Changes to an antibody Fv against an ACT domain-containing protein

The target is an ACT domain-containing protein from Pseudonocardiaceae.

Target sequence: MSITAFQVPAPRSSMLVRRRIATYFVGGVEQIPGLLEALGCLVHDLSVDVRDGVRESTMTCAVLIDAAEVEPLLNRLRDLTSVVSAELV

Starting Fv, numbered sequentially along each chain: VH: EVQLEQSGAELMKPGASVKISCKATGYISEFNYIEWIKQRPGHSLEWIGEIDIDYGKTYYNEKVKGKVTFTADASSNTAYMQLSSLTSEDSAVYYCARGDIFNSYWGQGTTLTVSS VL: DIELTQSPATLSVTPGDSVSLSCRASQSIRTDLHWYQQKSHESPRLLIKYTSESVSGIPSRFSGSGSGTDFTLSINSVETEDFGVYFCQQEDSIPFTFGGGTKLDIK

All structures and binding outcomes here were predicted by computer, not measured.

On a first look, VL S93T seemed to leave predicted binding about the same, so the starting Fv remained the best design so far. VL Ser93, in CDR-L3, only grazed the target's Leu16 and Val17. Threonine rested against the target's Met15, but its extra methyl group apparently added little.

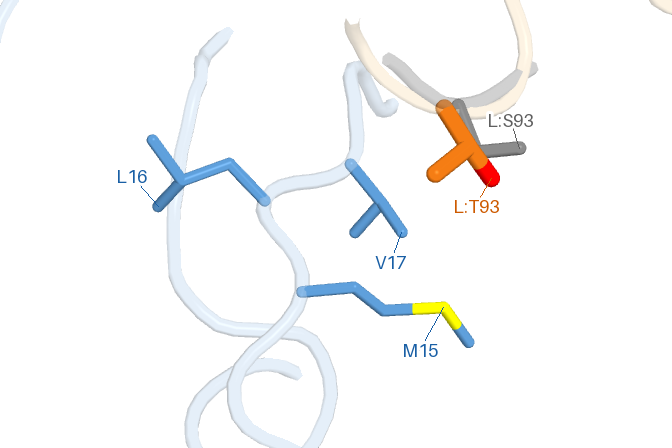
VL S93T near target Met15, Leu16 and Val17, with the old side chain gray, the new one orange and target residues blue. Only one of the repeated predictions is pictured each time, with dashes for its possible hydrogen bonds; the text goes by what most predictions agree on, which may be fewer bonds.

The VH D100S/VL D92N mutant was predicted to bind better and became the best design so far. In CDR-H3, serine brushed the target's Asp45 as aspartate had, perhaps with less repulsion. VL Asn92 gave up a salt bridge to the target's Arg19 but kept the backbone hydrogen bonds with Arg18 and Arg19. Elsewhere, VL Ser93 gained packing on target Met15, while VH Ile101 lost it on target Ser47. Neither change could be credited alone.

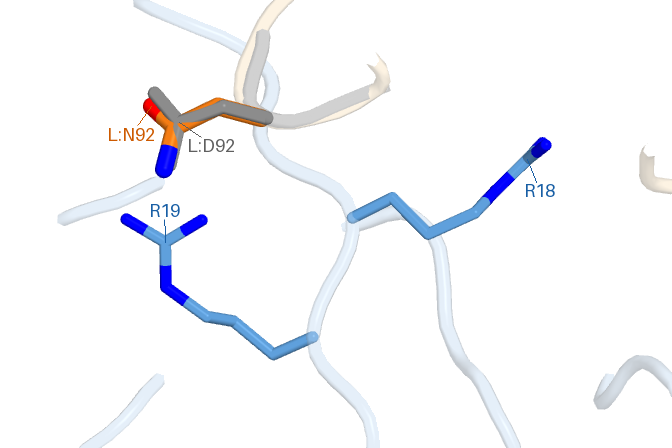
VL D92N beside target Arg18 and Arg19.

With VH F102M/VL N92E, predicted engagement fell far below that of the best design so far, and the pair was dropped. VH Phe102 had no persistent target contact, whereas VL Asn92 hydrogen-bonded to the target's Arg18 and Arg19. Glutamate's charge should suit arginines, but its length may have fitted poorly. The mutant could not be placed reliably on the target, leaving its contacts unknown.

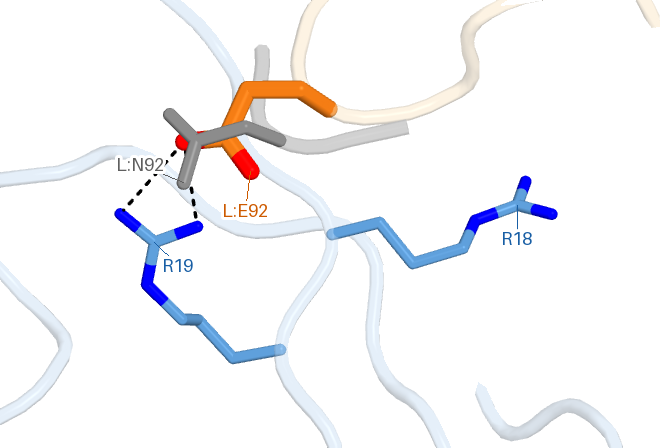
VL N92E with target Arg18 and Arg19.

The computed verdict on VH G99P/VL Y50M was greatly reduced binding, and both changes were discarded. VL Tyr50, in CDR-L2, had lain against the target's Arg20, and methionine lacks a flat ring to support an arginine. VH Gly99 had no lasting contact, but proline could have distorted CDR-H3. No dependable complex emerged to separate these explanations.

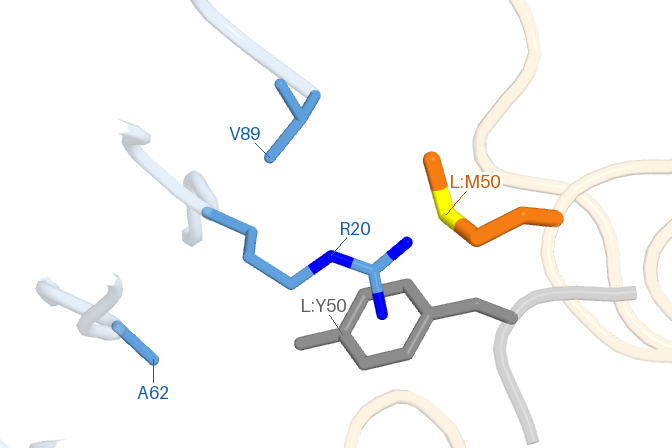
VL Y50M near target Arg20, Ala62 and Val89.

Compared with the best design so far, VH G99M/S100D gave looser predicted binding and was not kept. It added bulk at VH Gly99 and restored a negative charge beside the target's Asp45, which VH Ser100 had lightly touched. Repulsion was plausible, but the binding position was uncertain and neither change was isolated.

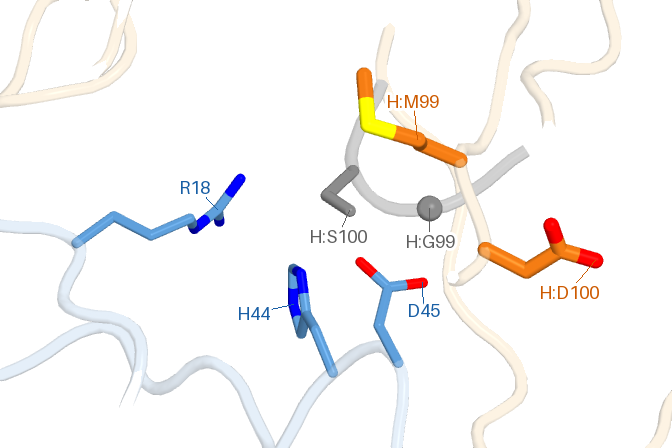
VH G99M and S100D laid onto the earlier design's pose, with target Arg18, His44 and Asp45.

VH E35F/VL S93D appeared to hurt predicted binding badly and was set aside. Phenylalanine removed the salt bridge from VH Glu35, in CDR-H1, to the target's Arg18. Aspartate put a charge where VL Ser93 had met the target's nonpolar Met15 and Val17. Either could explain why the model found no convincing fit.

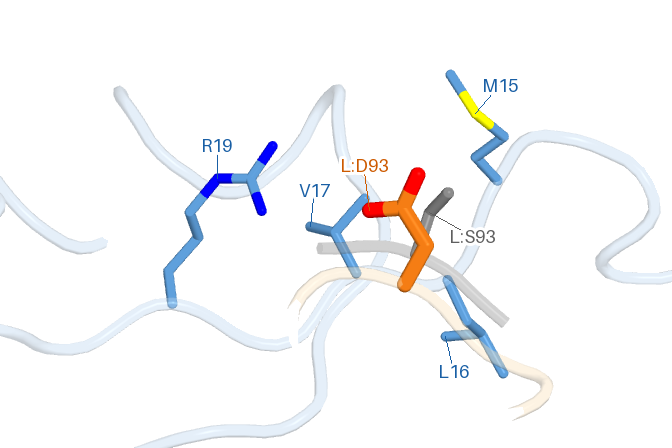
VL S93D among target Met15, Leu16, Val17 and Arg19.

The VH F31M/VL I94Y mutant was expected to be much less able to bind and went no further. VH Phe31 had packed against the target's Val43 and Leu46. VL Ile94 had nestled against target Leu16 and Leu64, sharing a backbone hydrogen bond with Leu16. The complex was poorly defined, perhaps because methionine covered less surface or tyrosine crowded the leucines.

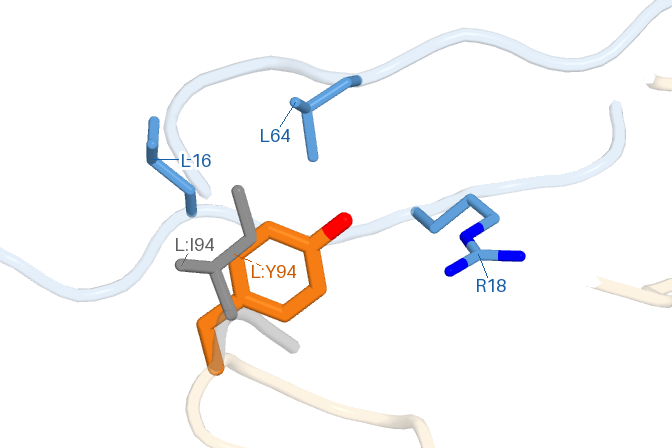
VL I94Y with target Leu16, Arg18 and Leu64.

The predicted effect of VH D52T/VL Y50R on engagement was a steep decline, so neither change was retained. VH Asp52, in CDR-H2, had rested on the target's Leu42. Replacing VL Tyr50 removed the ring against target Arg20 and introduced a like charge. That seemed the likelier cause, although no reliable structure supported it.

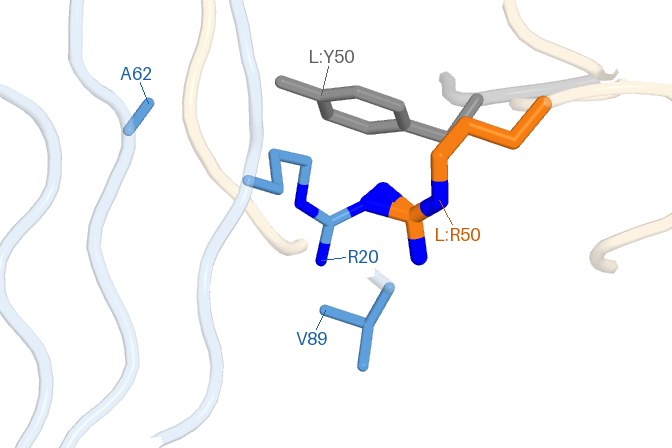
VL Y50R near target Arg20, Ala62 and Val89.

For VH Y59N/N103G, the modelled verdict was much weaker binding, and the pair was rejected. VH Tyr59 had covered the target's Leu16 and Leu64, a nonpolar patch that small, polar asparagine would cover poorly. VH Asn103 had no regular contact, though glycine might have loosened CDR-H3. The mutant's placement was unresolved.

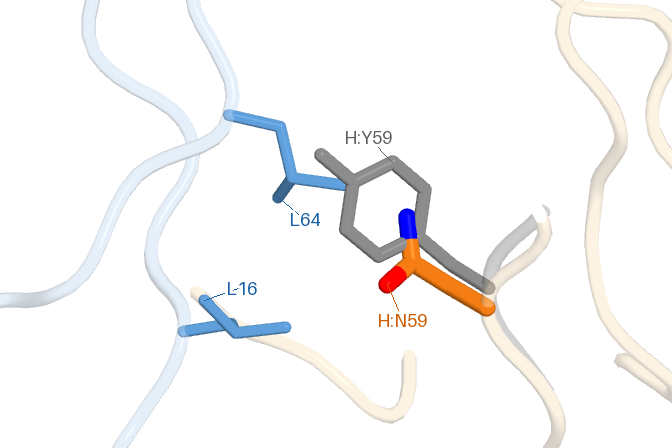
VH Y59N laid onto the earlier design's pose, with target Leu16 and Leu64.

VL F96L produced far looser predicted binding than the best design so far and was dropped. VL Phe96, in CDR-L3, had pressed against the target's Arg18. Leucine is also hydrophobic, yet no credible complex formed, suggesting that the ring's size or its attraction to the arginine's positive charge mattered.

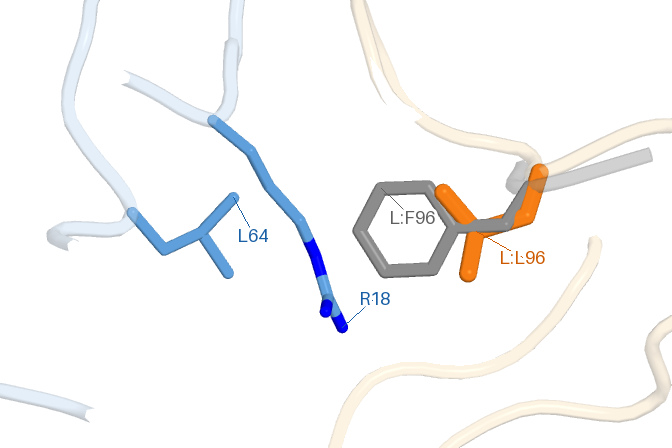
VL F96L beside target Arg18 and Leu64.

VL N92Q looked very harmful to predicted binding and was not adopted. Glutamine keeps the amide of VL Asn92 but reaches one carbon further. The model could not settle on a binding position. Since aspartate and asparagine had both allowed backbone bonding with the target's Arg18 and Arg19, this site probably needed a short side chain.

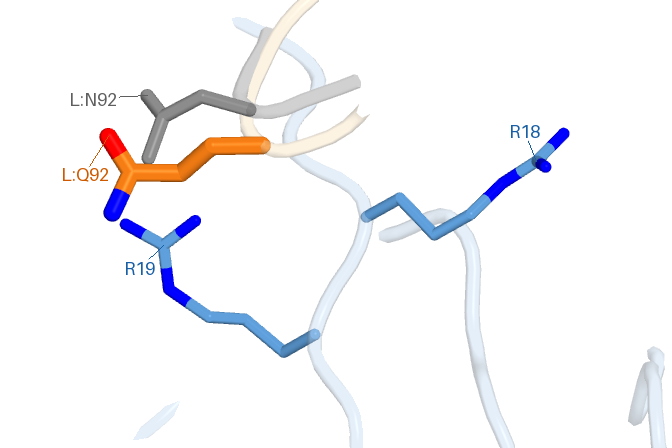
VL N92Q with target Arg18 and Arg19.

The VL R30I mutant was predicted to be less able to bind and was discarded. VL Arg30, in CDR-L1, had packed on the target's Arg19 despite their like charges. Isoleucine removed that repulsion but may have lost the packing too. With the new placement in doubt, the contacts offered no firm explanation.

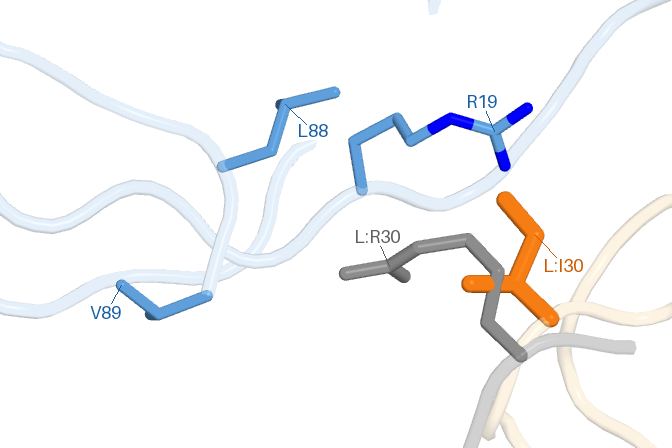
VL R30I near target Arg19, Leu88 and Val89.

Modelled engagement for VL E53Q/N92R was far below that of the best design so far, and the pair was left behind. Glutamine neutralized the salt bridge from VL Glu53 to the target's Arg20. Replacing VL Asn92 put a long, positive side chain beside target Arg18 and Arg19. Both plausibly disfavored this basic surface, and no stable arrangement was found.

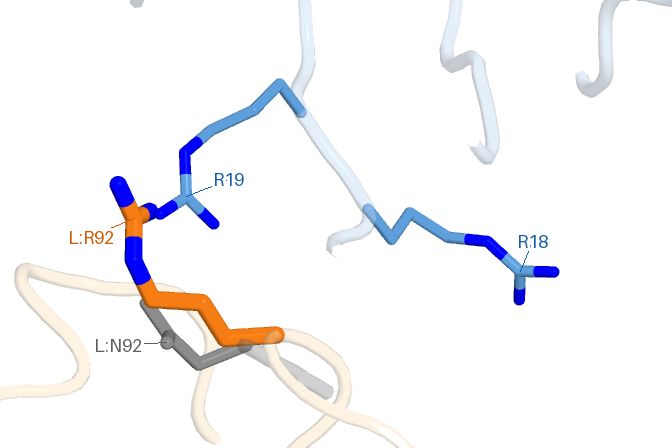
VL N92R laid onto the earlier design's pose, with target Arg18 and Arg19.

The computed verdict on VH S100D/VL E91D was reduced binding, so it was not kept. VL Glu91 had formed a salt bridge with the target's Arg18, which the shorter aspartate might not reach. VH S100D again placed an acid near target Asp45. The complex was too uncertain to apportion the loss.

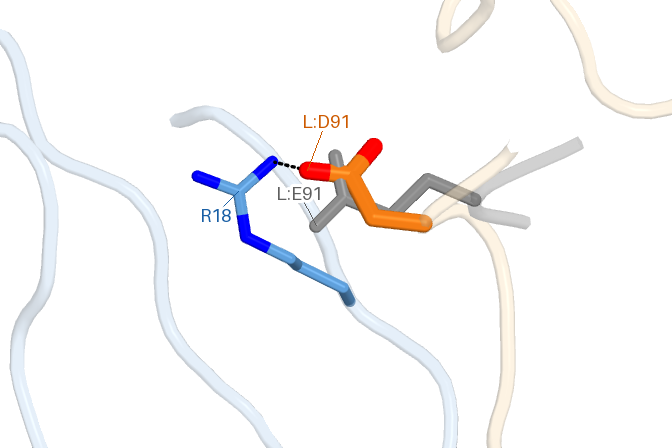
VL E91D beside target Arg18.

VH D52Y gave tighter predicted binding than the best design so far and took its place. VH Asp52 had packed only on the target's Leu42. Tyrosine kept that contact and also packed against and hydrogen-bonded to target His44. Nearby, VH Phe31 gained contact with Leu42, and VH Tyr33 a hydrogen bond to His44. A ring with a polar tip seemed well suited to this neighboring leucine and histidine.

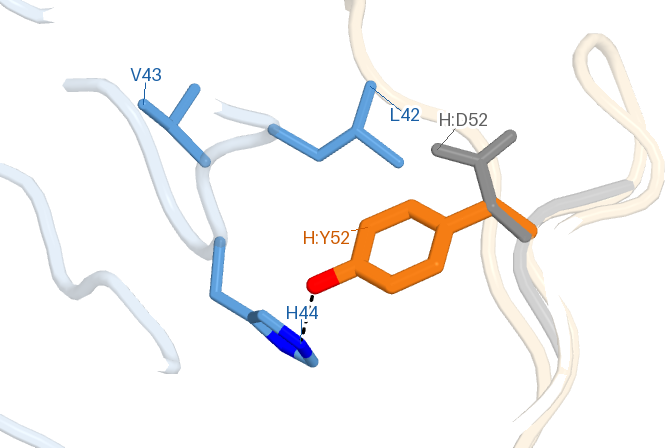
VH D52Y with target Leu42, Val43 and His44.

VL S93M appeared to help predicted binding and was carried forward. VL Ser93 had by now packed only on the target's Val17, whereas methionine lay against both Met15 and Val17. Its long, nonpolar side chain probably covered this patch more fully than serine or threonine could. VL Arg30 also gained a hydrogen bond to the backbone of target Val89.

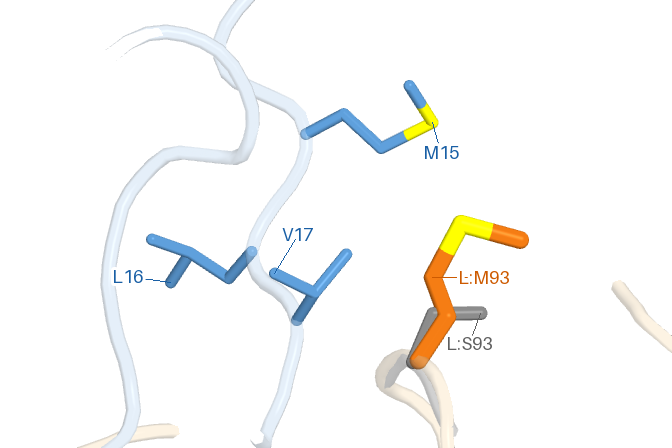
VL S93M among target Met15, Leu16 and Val17.

The VH Y55W/VL Y50D mutant was expected to bind far less well and was dropped. VH Tyr55 had rested on the target's Leu42, where tryptophan may have been too bulky. Aspartate offered target Arg20 an opposite charge but removed the ring of VL Tyr50, which may have mattered more. The model gave no trustworthy placement.

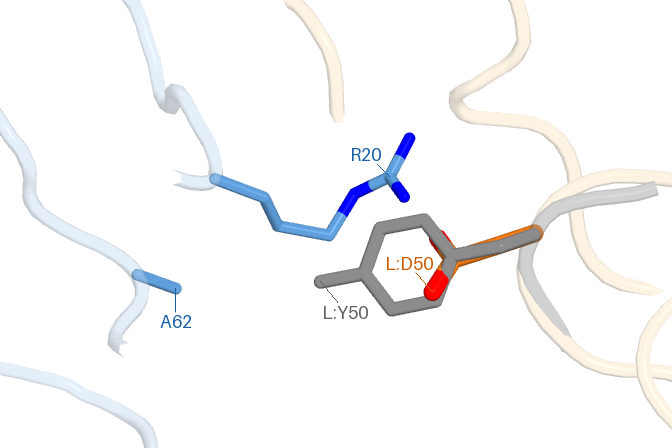
VL Y50D near target Arg20 and Ala62.

With VH G99M/VL I94L, predicted engagement improved on the best design so far, and both changes were kept. VH Gly99 had skimmed the target's Asp45, while VH Met99 made a backbone hydrogen bond to target His44. VL Leu94 preserved isoleucine's contacts with target Leu16 and Leu64. VH Tyr52 gained a hydrogen bond to target Arg18, VH Tyr59 reached target Leu42, and VH Phe31 traded target Leu42 for Leu46. Hydrogen bonds from VH Tyr33 to target Asp45 and VH Glu50 to His44 were lost. Neither change was isolated, but the earlier setback with G99M may have reflected its partner, S100D, or the different background.

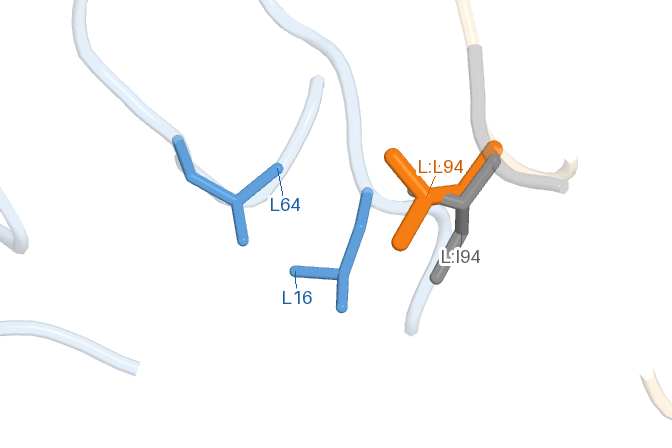
VL I94L against target Leu16 and Leu64.

The best design overall carried VH D52Y/G99M/D100S and VL D92N/S93M/I94L. It was predicted to bind far better than the starting Fv, with a confidently modelled interface.

Final sequence: VH: EVQLEQSGAELMKPGASVKISCKATGYISEFNYIEWIKQRPGHSLEWIGEIYIDYGKTYYNEKVKGKVTFTADASSNTAYMQLSSLTSEDSAVYYCARMSIFNSYWGQGTTLTVSS VL: DIELTQSPATLSVTPGDSVSLSCRASQSIRTDLHWYQQKSHESPRLLIKYTSESVSGIPSRFSGSGSGTDFTLSINSVETEDFGVYFCQQENMLPFTFGGGTKLDIK

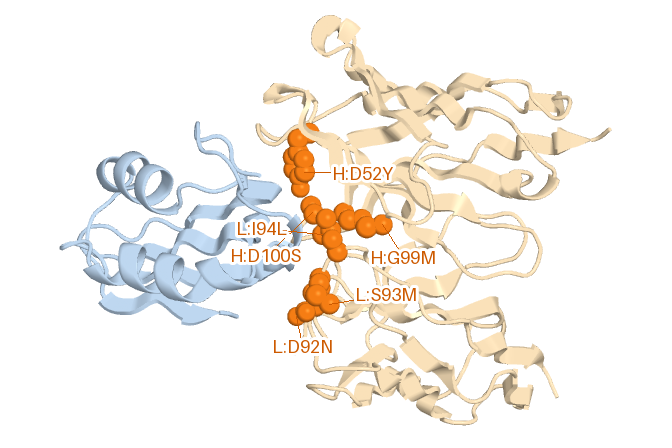
The final complex, with the target pale blue, the binder pale orange and side chains that differ from the start as orange spheres.

The predictions favored meeting the target's arginines with both acids and aromatic rings. Arg18 was held by VH Glu50, VH Tyr52, VL Glu91 and VL Phe96, Arg19 by VL Asp32, and Arg20 by VL Glu53 and VL Tyr50. Backbone hydrogen bonds from VL positions 92 and 94 secured the same target strand, with a short side chain preferred at 92.

Nonpolar target patches favored well-fitted hydrophobic partners: VL Met93 on Met15 and Val17, and VL Leu94 and VH Tyr59 on Leu16 and Leu64. The target's stretch from Leu42 to Ser47 suited the rings of VH Phe31, Tyr33, Tyr52 and Phe102, along with backbone hydrogen bonds from CDR-H3.

The predictions argued most directly against lengthening VL Asn92 or replacing VL Phe96 with leucine or VL Arg30 with isoleucine. On the weaker evidence of paired changes, they also disfavored losing VL Tyr50 or VH Tyr59, disturbing the acids facing the target's arginines, putting tyrosine at VL position 94, and placing aspartate at VL position 93 or VH position 100.